# Antibody Fv variants against an AsnC/Lrp ligand-binding domain protein

The target is the transcription regulator AsnC/Lrp ligand binding domain-containing protein from Candidatus Bathyarchaeota archaeon.

Target sequence: MKAVVLAKLEPKGVVGTLESVRRIKGVTKAFFTFGRYDLIAFVEAPVLGDICRIVLEINKLPNVTSTETLLELQP

Starting Fv, numbered sequentially along each chain: VH: EVQLVESGGGLVQPGGSLRLSCAASGFDIDSYPMHWVRQAPGKGLEWVASIDLELGYISYADSVKGRFTISADTSKNTAYLQMNSLRAEDTAVYYCARDSKIGFDYWGQGTLVTVSS VL: DIQMTQSPSSLSASVGDRVTITCRASQSVLSPLAWYQQKPGKAPKLLIYSASSLASGVPSRFSGSRSGTDFTLTISSLQPEDFATYYCQQLLLYPYTFGQGTKVEIK

Backbone model:
């Protein structure tokens, strides 16, 4: 199961935050973005409960202010 | 084959300086964060410094800030630790380690630094 | 800084025993937690990453788990080659602090 987590950061561009996100189990890729969101994380996990856990972990990082999660639509 | 080889350790007086080298092979140091970890005789592991060339990020332990400088030369695939104003408590085996971003998956064999009068 | 406190500091056990080592973080470190094995005169070796994932080439008798800020390394059936010192390390936030170590001796 795949998801994308979009995060708003304050302050944004803190490299340590990107390093922390990339270390969370289930995060396969992450980078900073411009625009409405400041960071995007690509997530893979076996079940929805694991995706939720990863989202909660990202929300707990020091400068993460909010997140939005987009789940993969599987036919 | 991934390999890390530390060099530059030795005996030095308090207040002196040493430069440690960590020669890497089997991977590019601009693709993996590199760390220095030290271990005083009979003691545990202490993280000292990190360099992430991909992200352009350097961090130090409070115990070495202002005295130690981590750097890298990608043309030589080598990380360095410049140690200034050395103190007796800096006496340790110094390891370099590669960070696979999930953990420190490859370590050198270490180089001994002894700070003694 | 995040302190990592290991317990016990040392233990003695017999071959075949189940051994449990704990590591407590002074604040939440989430999933980025590693366990290392170090034998005398050698560099540390990565055993467990992300709290519970087994590193490549590590025997399946090793396992890791997390409950809140408490992390556990378990050796299900201790072998003679498991005589070593074990360290946890948090990898969430700089400085990447290690626990103080747990020495495992074989009876």

All structures and binding effects here are computed, and however plausible, none has been measured.

## VH L55E/K101Y and VL P32A

VH L55 packs on target V15 and E19, and VL P32 on target R23. VH K101 hydrogen-bonds to R23 through its backbone, with its charge close to target R22.

Computed binding goes down sharply, and no reliable pose emerges. A glutamate beside E19 may be repelled, but the three changes cannot be separated. The starting design remains the incumbent, the best so far.

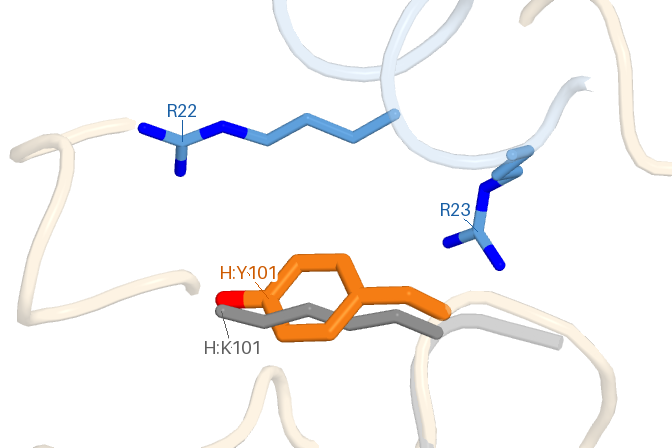
VH K101Y laid onto the incumbent's pose near target R22 and R23, with the old side chain gray, the new one orange and target residues blue. Each close-up shows one of several predicted models, with close polar atoms joined by dashes; some don't hold up in repeat predictions, and the text doesn't count them.

## VL V29I/L92F

VL V29 has no steady target contact, while VL L92 packs on target L61 and makes a backbone hydrogen bond to target S20.

The variant scores far below the incumbent and cannot be placed with confidence. The two larger side chains may not fit together in this setting.

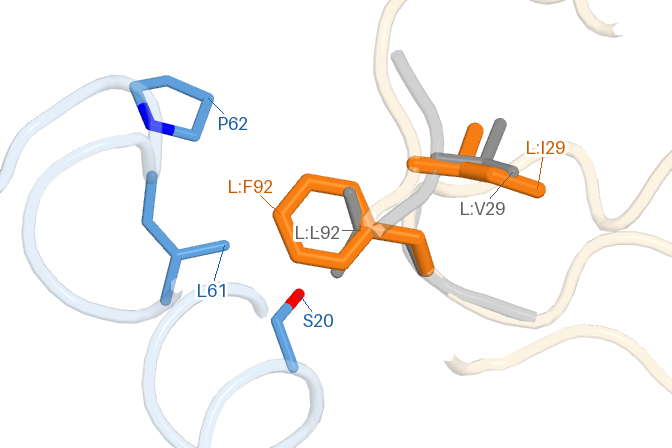
VL V29I/L92F laid onto the incumbent's pose, with target S20, L61 and P62.

## VL S31T/S53N

VL S31 hydrogen-bonds to target E57 and the backbone of target K25. VL S53 also bonds to K25.

The pair is expected to reduce affinity. Both K25 bonds survive, T31 adds packing on K25, and VL L92 gains packing on target S20. The E57 bond disappears, however, which may explain the cost.

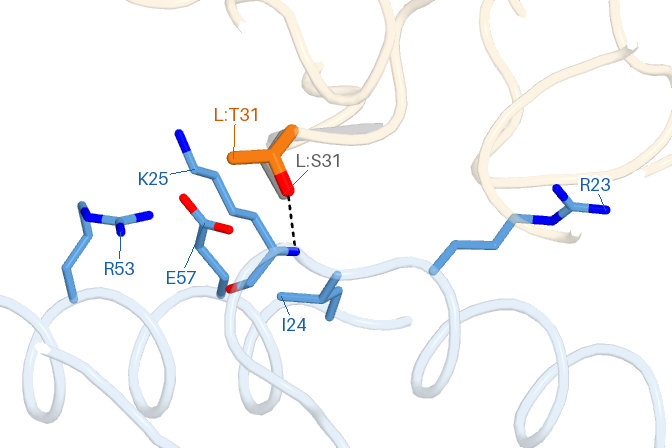
VL S31T among target R23, I24, K25, R53 and E57.

## VH D99I and VL S31H/L92G

VH D99 forms a salt bridge with target R23. VL S31 bonds to target K25 and E57, and VL L92 touches target S20 and L61.

The calculation strongly disfavors this variant, leaving its pose uncertain. Isoleucine cannot pair with arginine's charge and glycine has no side chain to pack, so either could contribute.

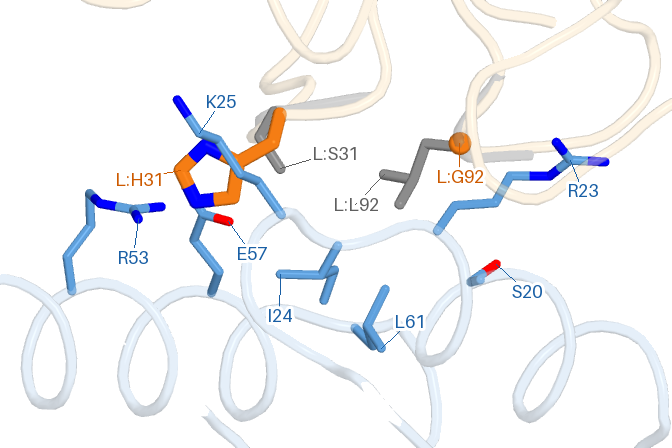
VL S31H/L92G laid onto the incumbent's pose, with target S20, K25, E57 and L61 among the residues drawn.

## VL L91V/L92I/L93F

In CDR-L3, VL L91 packs on target R23 and bonds to it through the backbone. VL L92 contacts target S20 and L61, and VL L93 packs on target P62.

A large drop in affinity is predicted, with no dependable pose. All three side chains stay hydrophobic, so shape is the likelier problem: branching close to the backbone could distort the loop.

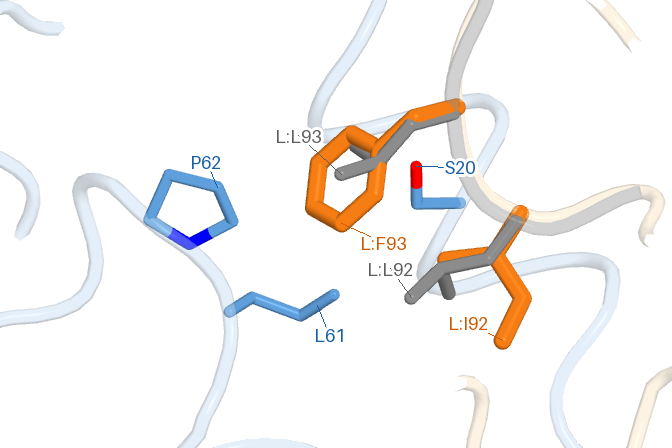
VL L92I/L93F laid onto the incumbent's pose, with target S20, L61 and P62.

## VH Y57F and VL S31Y/L93F

VH Y57 rests on target V15 and VL L93 on target P62, while VL S31 bonds to target K25 and E57.

This combination scores far below the incumbent, and its placement is unresolved. Tyrosine may crowd the small serine's site, though L93F has now appeared in two large losses.

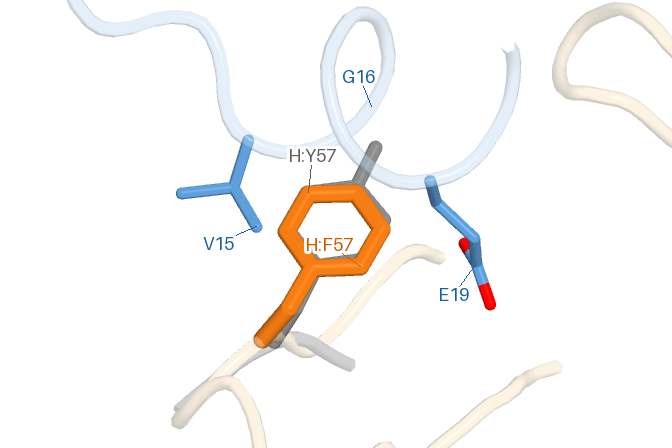
VH Y57F near target V15, G16 and E19.

## VL S53Q/L91E/Y96Q

VL S53 bonds to target K25. VL L91 and Y96 each pack on target R23 and hydrogen-bond to it, L91 through its backbone.

Computed binding falls steeply, and no convincing complex forms. Glutamate might seem a natural partner for R23, but arginine also has a flat face and a hydrocarbon stem that probably benefit from nonpolar cover.

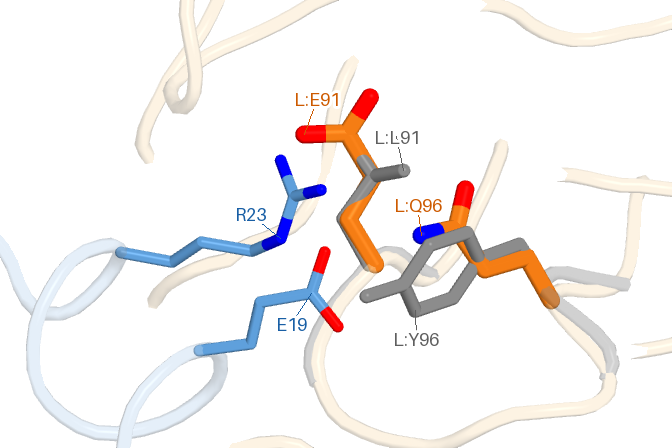
VL L91E/Y96Q laid onto the incumbent's pose, with target E19 and R23.

## VH D28T and VL L92Y

VH D28 makes no lasting contact. VL L92 packs on target L61, and its backbone bonds to target S20.

The calculation disfavors the pair. Y92 keeps both interactions and T28 stays off the target, so the contacts do not explain the loss.

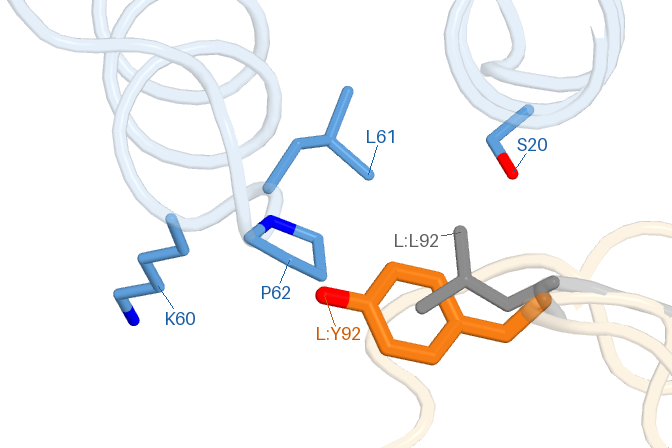
VL L92Y beside target S20, K60, L61 and P62.

## VH D52N and VL P32F

VH D52 sits near the like charge of target E19. VL P32 packs only on target R23.

These changes are expected to enhance affinity, and the variant becomes the incumbent. N52 hydrogen-bonds to E19, while F32 spreads across target S20, R23, I24 and L61. VH K101 now packs on target R22 and bonds to the backbone of target V27, although VH L55 loses its packing on E19 and VL L30 its packing on target E57. Relieving repulsion and covering a largely nonpolar patch could both help.

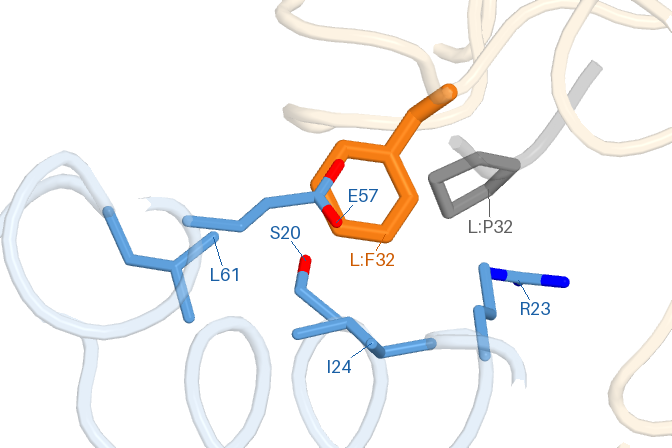
VL P32F against target S20, R23, I24, E57 and L61.

## VH I58T/K101Y

VH I58 has no steady contact. VH K101 touches target R22 and the backbone of target V27.

Computed binding goes down by a wide margin, so the incumbent stays. The pose shifts, with Y101 landing on target P46 and VH L55 leaving target V15. The ring may lack room in this setting, or T58 may unsettle CDR-H2.

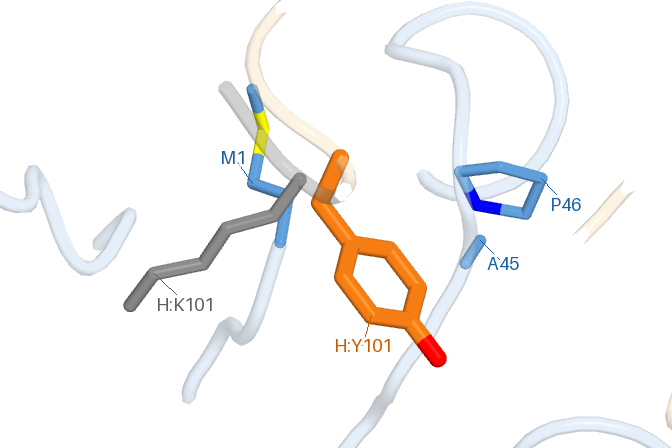
VH K101Y with the old binder laid onto the new pose, near target M1, A45 and P46.

## VL F32S/S50D/Y96E

VL F32 covers target S20, R23, I24 and L61. VL S50 only grazes R23, and VL Y96 hydrogen-bonds to it.

The variant is heavily disfavored by the calculation and has no trustworthy pose. Two added acids apparently cannot make up for two rings removed from around the arginine.

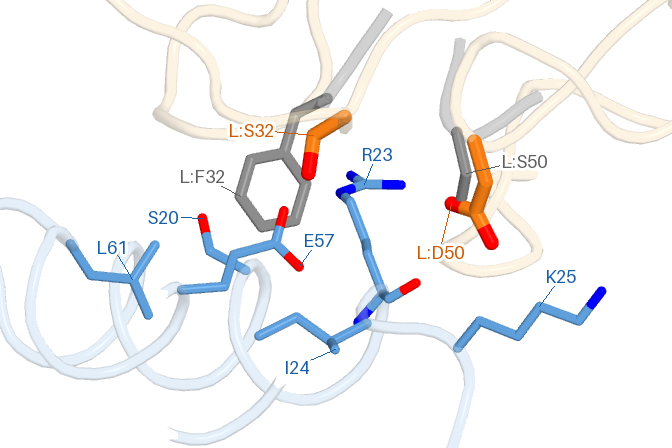
VL F32S/S50D laid onto the incumbent's pose, with target S20, R23, I24, K25, E57 and L61.

## VH E54A/Y57W and VL S31M

VH E54 forms a salt bridge with target R22, and VH Y57 packs on target V15. VL S31 now just brushes target E57.

Affinity is expected to fall greatly, and the binding mode is undetermined. Losing the salt bridge is a plausible cause, as is the bulk of either other change.

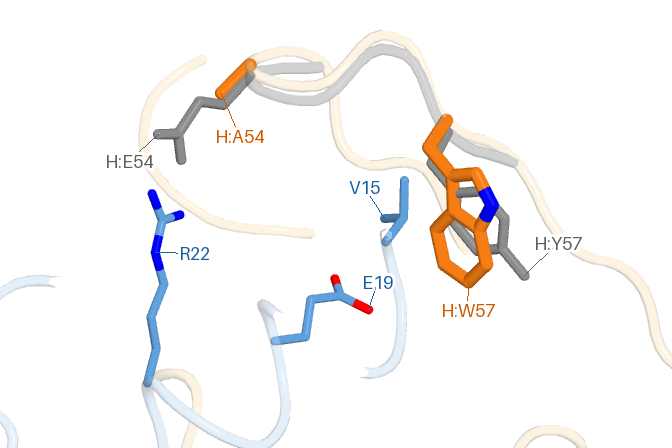
VH E54A/Y57W laid onto the incumbent's pose, with target V15, E19 and R22.

## VH G56S/K101Y/I102A

VH K101 packs on target R22 and bonds to the backbone of target V27. Neither VH G56 nor I102 touches the target consistently.

The variant scores above the incumbent and replaces it. Y101 packs on target E19, R22 and R23, hydrogen-bonds to R22, and makes a backbone bond to R23. VL Y96 regains packing on R23, while VL L92 eases off target P62. Since K101Y was part of two large losses, its surroundings seem to matter. The smaller A102 may let the ring settle, though neither accompanying change is tested alone.

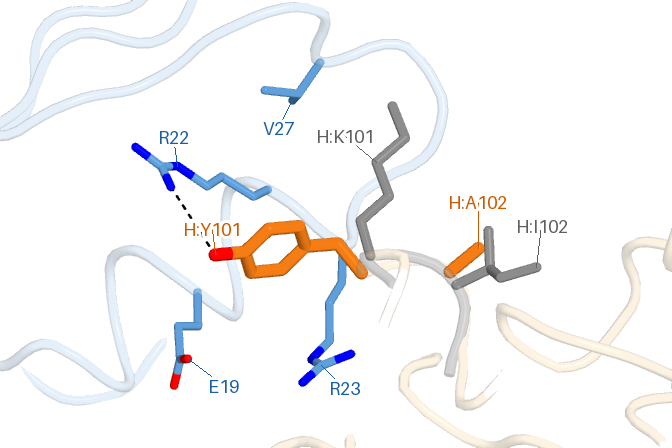
VH K101Y/I102A with target E19, R22, R23 and V27.

## VH D99L and VL Y96G

Both residues engage target R23, VH D99 through a salt bridge and VL Y96 through packing and a hydrogen bond.

Computed binding drops far below the incumbent's, with no credible pose. The arginine loses its counter-charge and part of its cover at once, which probably undermines the center of the interface.

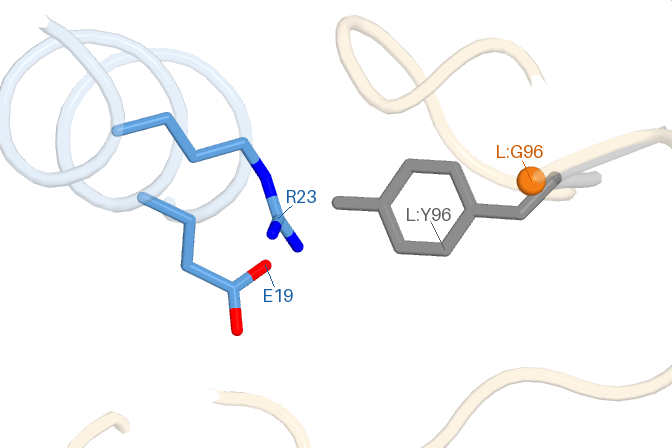
VL Y96G laid onto the incumbent's pose, with target E19 and R23.

## VL S31H/F32Y/L91Y

VL S31 lightly touches target E57, and VL F32 covers target S20, R23, I24 and L61. VL L91 packs on R23 and bonds to it through the backbone.

Together the changes are expected to reduce affinity. H31 makes no steady contact, and Y32 gains a bond to the S20 backbone but loses I24. Y91 packs on R23 without the backbone bond, and VL Y96 stops packing there. A looser fit around R23 may outweigh small gains on target R22 and P62.

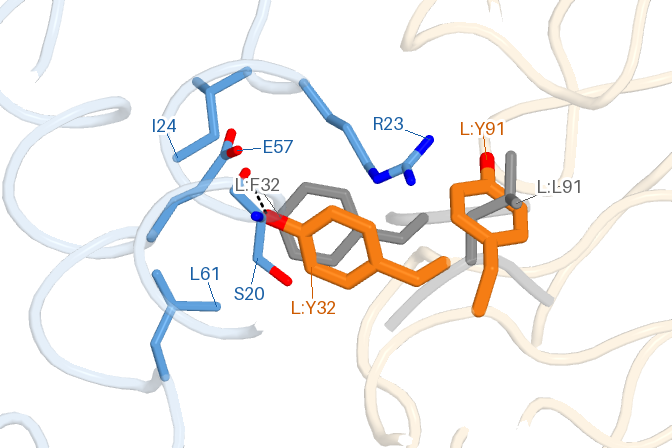
VL F32Y/L91Y with target S20, R23, I24, E57 and L61.

## VH D30S and VL L92F/Y96F

VH D30 has no stable contact, and VL L92 by now only skims target S20, L61 and P62. VL Y96 packs on target R23 and bonds to it.

The calculation favors this variant, which becomes the incumbent. F92 packs on P62, but F96 only grazes R23 and VL L30 loses packing on target L61, so the contacts explain the gain poorly. L92F was disfavored alongside V29I in the starting design, suggesting that its effect depends on context.

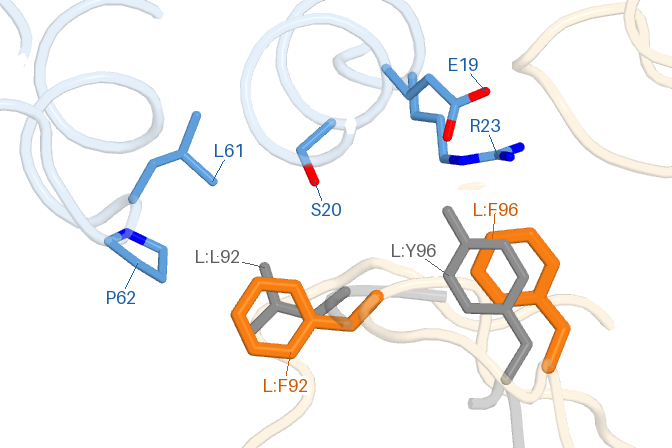
VL L92F/Y96F with target E19, S20, R23, L61 and P62.

## VH N52Y and VL F32V/S50E

VH N52 bonds to target E19, and VL S50 to the backbone of target R23. VL F32 spans target S20, R23, I24 and L61.

The variant scores far below the incumbent and finds no well-defined pose. Valine probably covers too little of the patch, and the other changes put larger groups where compact ones made hydrogen bonds.

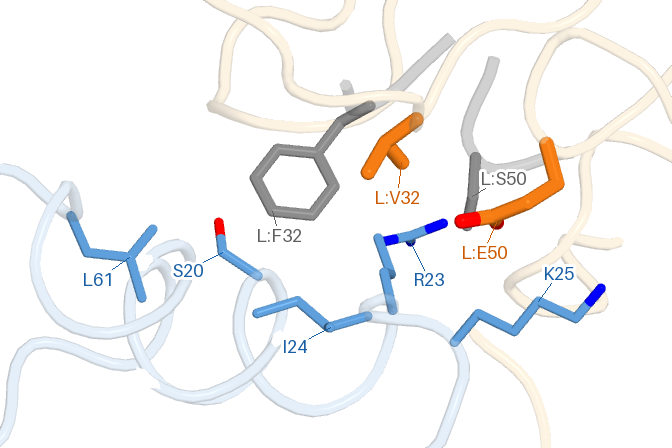
VL F32V/S50E laid onto the incumbent's pose, with target S20, R23, I24, K25 and L61.

## VL S50W/Y94I

VL S50 bonds to the backbone of target R23. VL Y94 packs on target E19 and hydrogen-bonds to it.

Computed binding goes down, and the incumbent stands. W50 keeps the R23 bond and takes over packing on target K25 from VL S53. I94 makes no steady contact, and its lost hold on E19 is the likelier cost, even though VH Y57 now packs there.

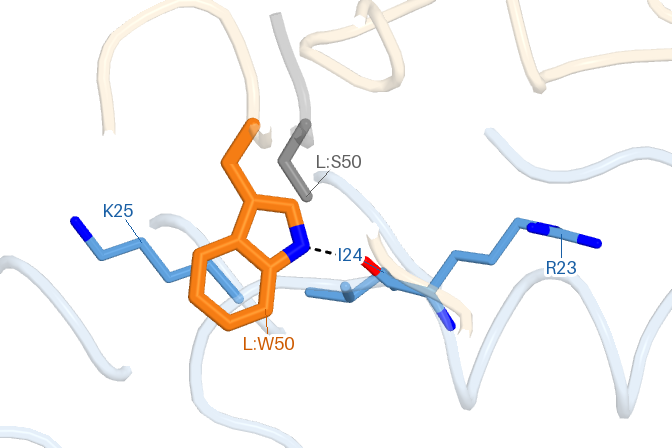
VL S50W beside target R23, I24 and K25.

## What the target wants from a binder

The best design carries VH D30S/D52N/G56S/K101Y/I102A and VL P32F/L92F/Y96F. It scores far above the start, with a confidently predicted interface.

Final Fv: VH: EVQLVESGGGLVQPGGSLRLSCAASGFDISSYPMHWVRQAPGKGLEWVASINLELSYISYADSVKGRFTISADTSKNTAYLQMNSLRAEDTAVYYCARDSYAGFDYWGQGTLVTVSS VL: DIQMTQSPSSLSASVGDRVTITCRASQSVLSFLAWYQQKPGKAPKLLIYSASSLASGVPSRFSGSRSGTDFTLTISSLQPEDFATYYCQQLFLYPFTFGQGTKVEIK

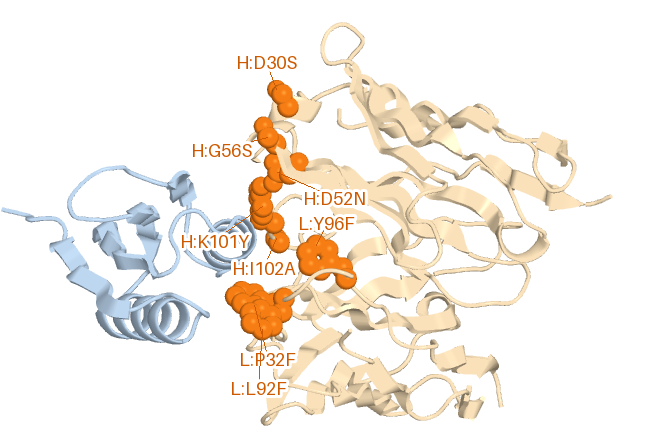
The final complex, with the target pale blue, the binder pale orange and side chains that differ from the start as orange spheres.

The predictions favor an interface centered on the target helix bearing E19, R22 and R23. Each arginine has one acidic partner, VH E54 for R22 and VH D99 for R23. Packing comes from VH Y101, accepted together with G56S/I102A, and from VL F32 and L91. Target E19 is best met by neutral hydrogen-bond donors, VH N52 and VL Y94.

Around this center, the favored side chains are hydrophobic or aromatic: VH L55 on target V15 and L18, VH Y57 on V15, VL F32 reaching target I24 and L61, and VL F92 on target P62. Serines are retained at VL 31, 50 and 53, and VL 96 keeps a ring but can do without its hydroxyl.

The calculations argue against breaking either salt bridge, placing acids near E19, shrinking VL F32, or trading the nonpolar cover of R23 for more charge. Every change was tested in combination, so these preferences are inferences, and a change disfavored in one setting may be favored in another.